Client: The target is a VOC domain-containing protein: MTSTVLTTDALYHTGLVVPDVAEATARLSAAAGYTWTQPVEATLTVATPDGEFEVPFRFVYSLQAPHLEVVQEVPGTVWAVRTSGAAHHLGYWVDDLPAAARQLEDAGYRLEAWPAGESLTTFAYFIDDSGVRIEIVDRAMFPDWAGFLEAMSA

The starting design is an 89-residue minibinder: SLSEIVEEALEDLKKGSKMSLLEKIALLFTLIYALGREPEKSEKGYDQLKRLLDVLKEVVEEYAKFYGLLIYLMAAVQAGENVVERYRQ

How does it sit on the target?

Consultant: All structures and binding effects here are inferred by computation rather than measured. The binder mainly uses helices 2 and 4. On helix 4, Ile71 rests against target Ala42, Phe57 and Phe59. Binder Tyr72 lies among target Thr122, Phe123, Val137 and Phe142 and hydrogen-bonds to Glu135, while binder Ala75 and Ala79 meet target Phe148. Helix 2 runs along the target from Met141 to Glu150, with binder Arg37 forming salt bridges to target Asp144 and Glu150.

Client: What does Phe29→Gln on helix 2 do?

Consultant: It is expected to hurt, so the starting design remains the incumbent, the best so far and the base for the next swap. Phe29 lies against target Pro143, a common pairing of aromatic ring and proline. Losing that may matter, but the glutamine design cannot be placed reliably on the target, so its contacts are unknown.

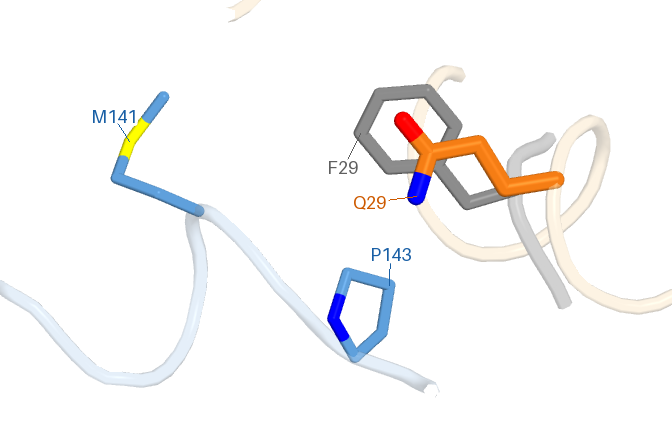
Phe29→Gln, with the old side chain in gray, the new one in orange, and target Met141 and Pro143 in blue. Dashes in these pictures mark polar contacts in a single prediction; some don't hold up in repeat predictions, and the text doesn't count them.

Client: And Leu70→Ser, in the loop before helix 4?

Consultant: The modelled interaction gets much stronger, and this becomes the incumbent. Leucine touched target Pro115 and Thr122. Serine keeps those neighbors, adds Phe123 and hydrogen-bonds to Thr122. Elsewhere, binder Tyr63 reaches target Thr122 and binder Leu69 and Met74 reach target Leu44, although binder Leu22 eases off target Met141. A small polar side chain probably suits the threonine and lets the surrounding binder settle closer.

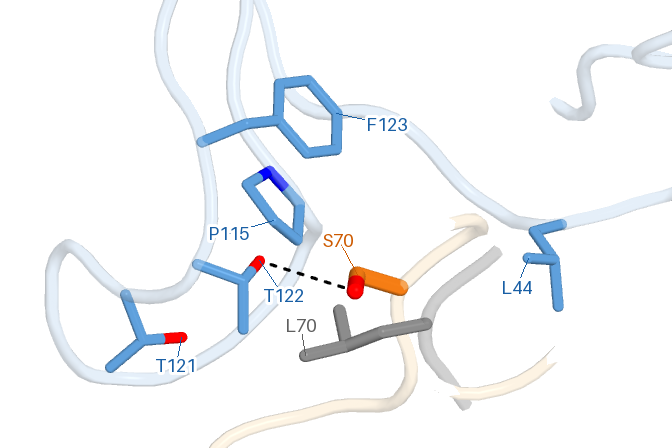
Leu70→Ser with target Leu44, Pro115, Thr122 and Phe123.

Client: How does Leu22→Phe on helix 2 fare?

Consultant: Predicted binding is essentially unchanged, so the incumbent stays. Leucine only grazes target Asp138 and Met141, whereas phenylalanine rests against both and against Ala140. Binder Tyr63 loses target Thr122, however. That loss may offset the gain, or a nonpolar ring may earn little beside a charged aspartate.

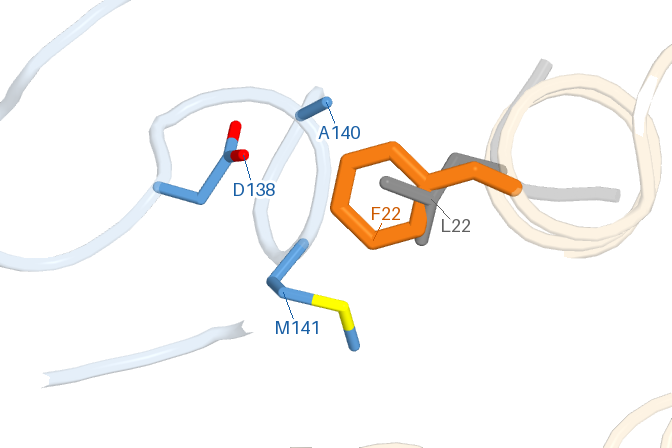
Leu22→Phe with target Asp138, Ala140 and Met141.

Client: What about Ala79→Trp on helix 4?

Consultant: That design is predicted to bind far more weakly and is dropped. Alanine's methyl group sits against target Phe148 and Met152. Tryptophan yields no dependable bound arrangement, so I can only infer that its large rings don't fit.

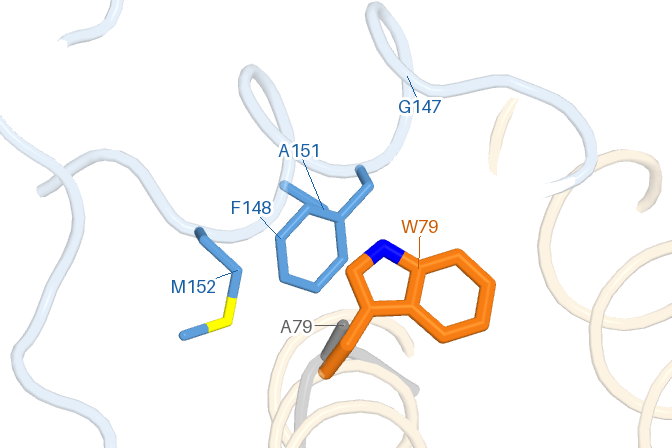
Ala79→Trp with target Gly147, Phe148, Ala151 and Met152.

Client: What happens with Leu22→Arg?

Consultant: Predicted binding is improved, and Arg22 joins Ser70 in the incumbent. Where leucine hardly reached the target, arginine forms a salt bridge with Asp138, hydrogen-bonds to the backbone of Asp95 and lies against Ala140. Binder Ala26, Leu73 and Asn82 also gain contacts, though binder Arg37 loses its salt bridge to target Glu150. Since phenylalanine added contact here without benefit, charge and hydrogen bonding are the likely reasons.

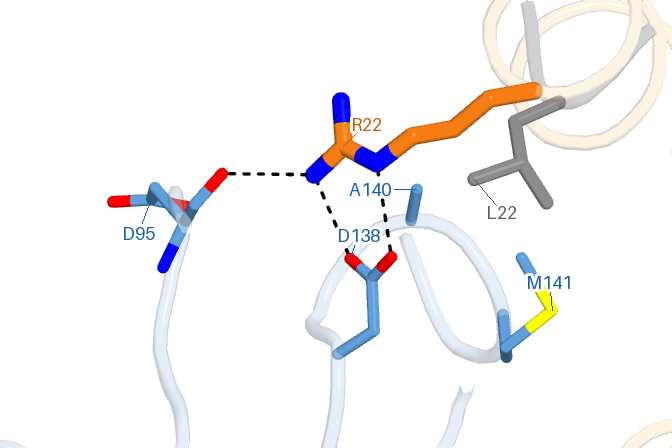
Leu22→Arg with target Asp95, Asp138, Ala140 and Met141.

Client: And Tyr67→Thr on helix 3?

Consultant: The modelled interaction stays about as strong, and the incumbent keeps tyrosine. Either side chain touches target Thr121. Binder Phe66 gains backbone-to-backbone hydrogen bonds with target Glu118 and Ser119, while binder Tyr63 loses target Thr122. The ring seems dispensable, or these shifts cancel.

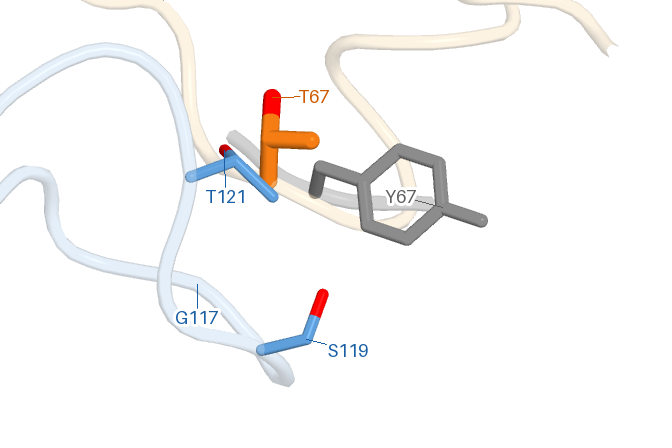
Tyr67→Thr with target Gly117, Ser119 and Thr121.

Client: What does Ala79→Lys do?

Consultant: It is expected to hurt badly, so alanine stays. No trustworthy placement emerges for this design. Lysine would put a long, charged side chain where alanine meets the nonpolar target residues Phe148 and Met152. Size is the likely problem it shares with tryptophan, and burying a charge could add to the cost.

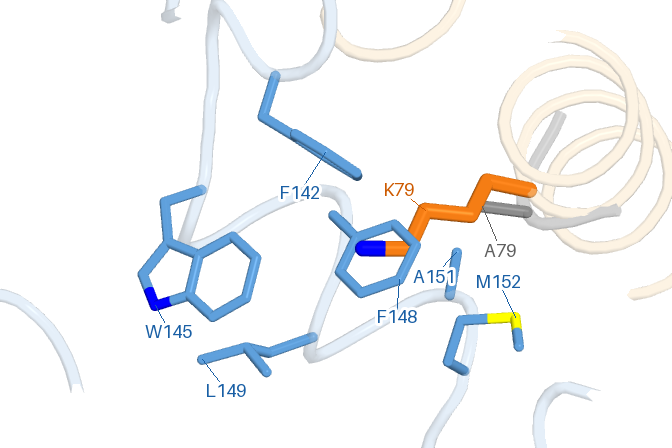
Ala79→Lys laid onto the earlier design's pose, with target residues including Phe148, Ala151 and Met152.

Client: How does Phe29→Gln fare on the current incumbent?

Consultant: Here it is predicted to bind more tightly, and Gln29 is carried forward. Like phenylalanine, glutamine touches target Pro143, but its amide also hydrogen-bonds to the target backbone at Ala140 and Met141. Among other shifts, binder Tyr72 gains target Met141 and binder Gln78 bonds to the backbone of target Pro39, while binder Leu73 loses target Thr122.

The same swap is expected to hurt the starting design, so context matters. Leu70→Ser + Leu22→Arg may position helix 2 so the amide can reach its partners, but no design separates their roles in this.

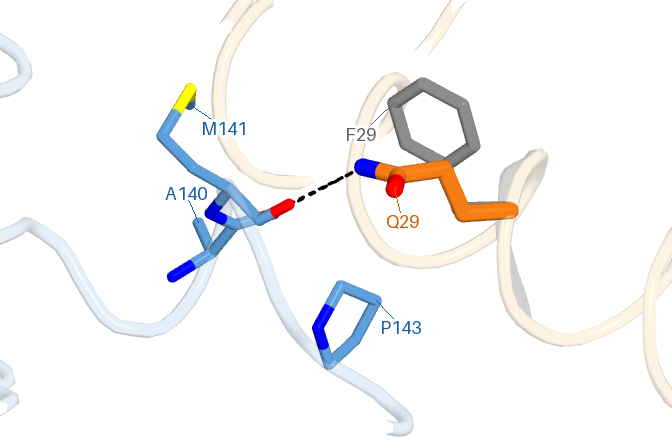
Phe29→Gln with target Ala140, Met141 and Pro143.

Client: What about Ala75→Leu on helix 4?

Consultant: Predicted binding is about the same, and the swap isn't kept. Leucine retains alanine's contacts with target Val40 and Phe148 and extends to Phe59 and Phe142. Binder Leu73 and Met74 gain contacts too, but binder Ile71 loses target Ala42 and binder Gln78 loses its bond to target Pro39. There seems to be room here, though filling it trades some contacts for others.

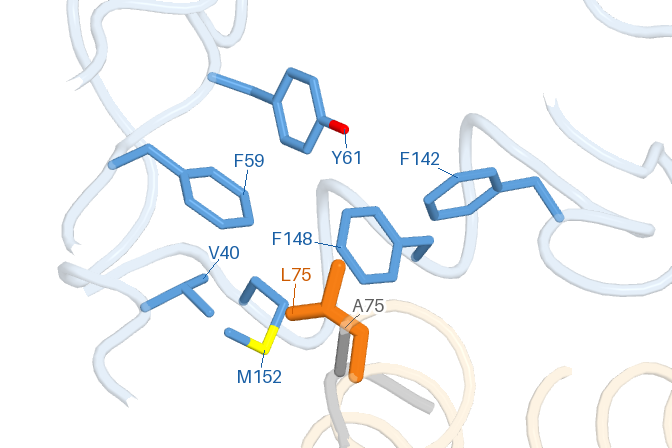
Ala75→Leu with target Val40, Phe59, Phe142 and Phe148.

Client: And Tyr33→Phe on helix 2?

Consultant: It is expected to make little difference, so the incumbent stands. Both rings lie against target Asp144, Gly147 and Phe148, suggesting that tyrosine's hydroxyl contributes little. A new hydrogen bond from binder Gln78 to target Gln38 brings no evident advantage.

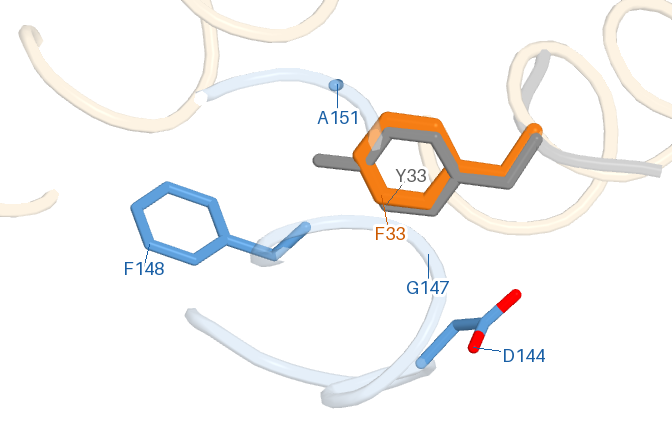
Tyr33→Phe with target Asp144, Gly147, Phe148 and Ala151.

Client: How about Ala26→Val on the same helix?

Consultant: The modelled interaction holds roughly steady, and alanine remains. Alanine touches target Ala140 and Pro143, while valine touches only Ala140, and binder Gln29 loses its bond to the backbone of target Met141. The branched side chain appears tolerated without fitting any better.

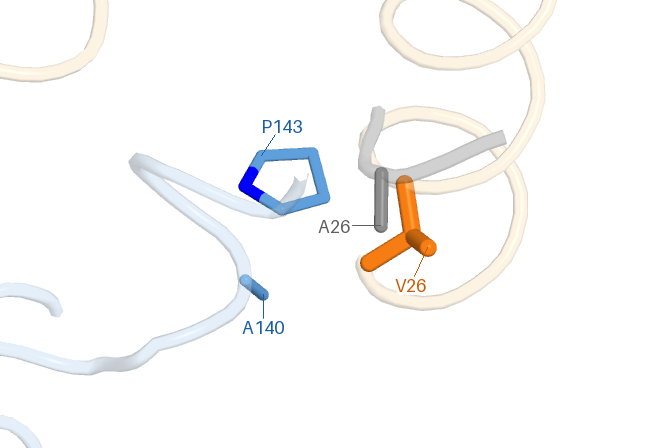
Ala26→Val with target Ala140 and Pro143.

Client: What happens with Gln29→Trp?

Consultant: Predicted binding is sharply reduced, so the incumbent keeps glutamine. Tryptophan still meets target Pro143 but loses the backbone hydrogen bonds to Ala140 and Met141. Binder Ala26, Tyr72 and Gln78 also lose their respective contacts with target Pro143, Met141 and Pro39. The bulky ring probably both forfeits the polar pairing and disturbs the wider interface.

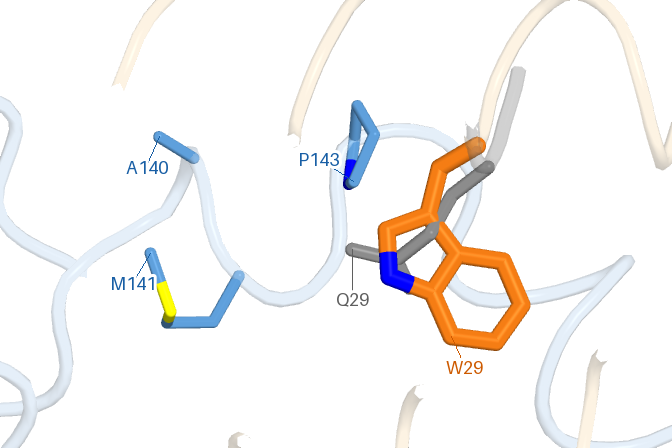
Gln29→Trp with target Ala140, Met141 and Pro143.

Client: And Tyr67→His?

Consultant: This design is predicted to bind about as tightly as the incumbent, which stays. Histidine keeps the contact with target Thr121 and adds a hydrogen bond to Ser119. That bond may merely replace one with water. With threonine also neutral, the position looks permissive.

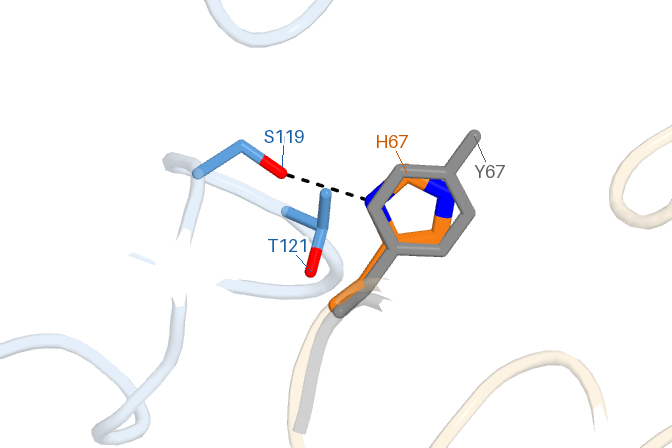
Tyr67→His with target Ser119 and Thr121.

Client: What does Ile25→Leu on helix 2 do?

Consultant: Predicted binding is effectively unchanged, and isoleucine stays. It only brushes target Ala140 and Met141, and leucine only brushes Met141, so the position seems peripheral. Binder Gln29 again loses its bond to target Met141 at no clear cost, suggesting that this particular bond is dispensable.

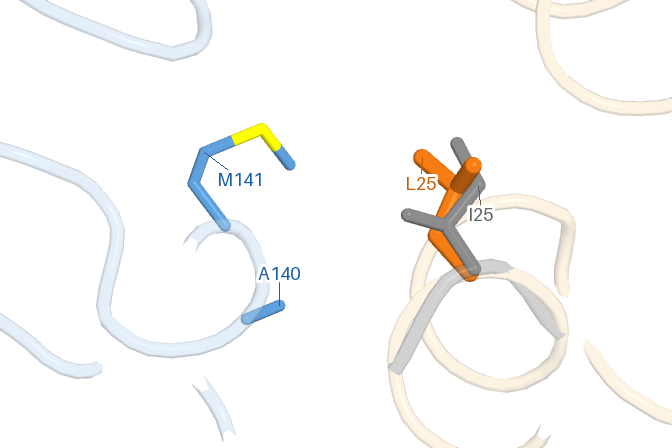
Ile25→Leu with target Ala140 and Met141.

Client: How does Ala79→Ile fare?

Consultant: The modelled interaction gets much weaker, and the swap is discarded. Isoleucine touches target Phe148 and Met152 just as alanine does, but binder Ala75 loses target Phe148 and binder Gln29 loses its bond to the backbone of target Ala140. The extra bulk probably props the surfaces apart, even though it is nonpolar.

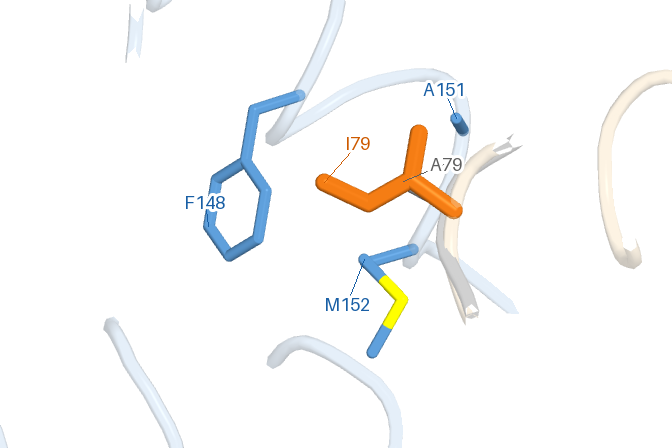
Ala79→Ile with target Phe148, Ala151 and Met152.

Client: And Gln78→Ala on helix 4?

Consultant: It is expected neither to help nor to hurt appreciably, so glutamine remains. Alanine keeps the contact with target Met152 but gives up the hydrogen bond to the backbone of Pro39, which therefore seems to add little.

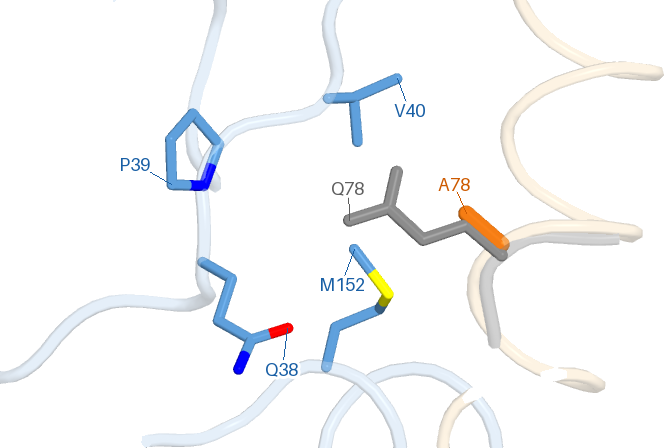
Gln78→Ala with target Gln38, Pro39, Val40 and Met152.

Client: Which design is best overall?

Consultant: The one carrying Leu22→Arg + Phe29→Gln + Leu70→Ser. It is predicted to bind far more tightly than the start, and its interface is modelled with confidence.

Its sequence is: SLSEIVEEALEDLKKGSKMSLREKIALLQTLIYALGREPEKSEKGYDQLKRLLDVLKEVVEEYAKFYGLSIYLMAAVQAGENVVERYRQ

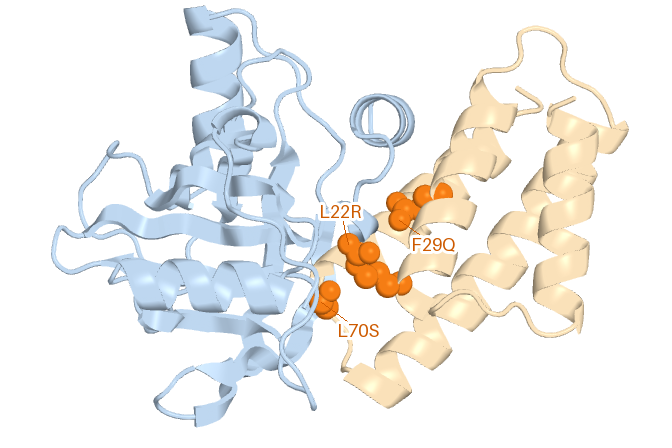
The whole final complex, with the target in pale blue, the binder in pale orange and the side chains that differ from the start as orange spheres.

Client: So what does this target want from a binder?

Consultant: The predictions favor a close-fitting nonpolar center with well-placed polar groups around it. Binder Ile71, Tyr72, Ala75 and Ala79 cover the target's phenylalanine-rich surface. Binder Arg37 pairs with target Asp144, and binder Asn82 and Arg86 bond to the target backbone around Ala151. Of these, only the alanines are varied, so the other roles rest on modelled contacts alone.

The predicted gains come from a small hydrogen-bonding residue at binder position 70 beside target Thr122, a long positive one at 22 facing target Asp138 and, with those present, an amide at 29 reaching the target backbone near Ala140. Binder positions 25, 26, 33, 67, 75 and 78 tolerate the swaps tried without benefit, so an added contact alone promises little. The predictions favor avoiding tryptophan at 29 and keeping alanine at 79, where aromatic, charged and branched replacements are all expected to hurt badly.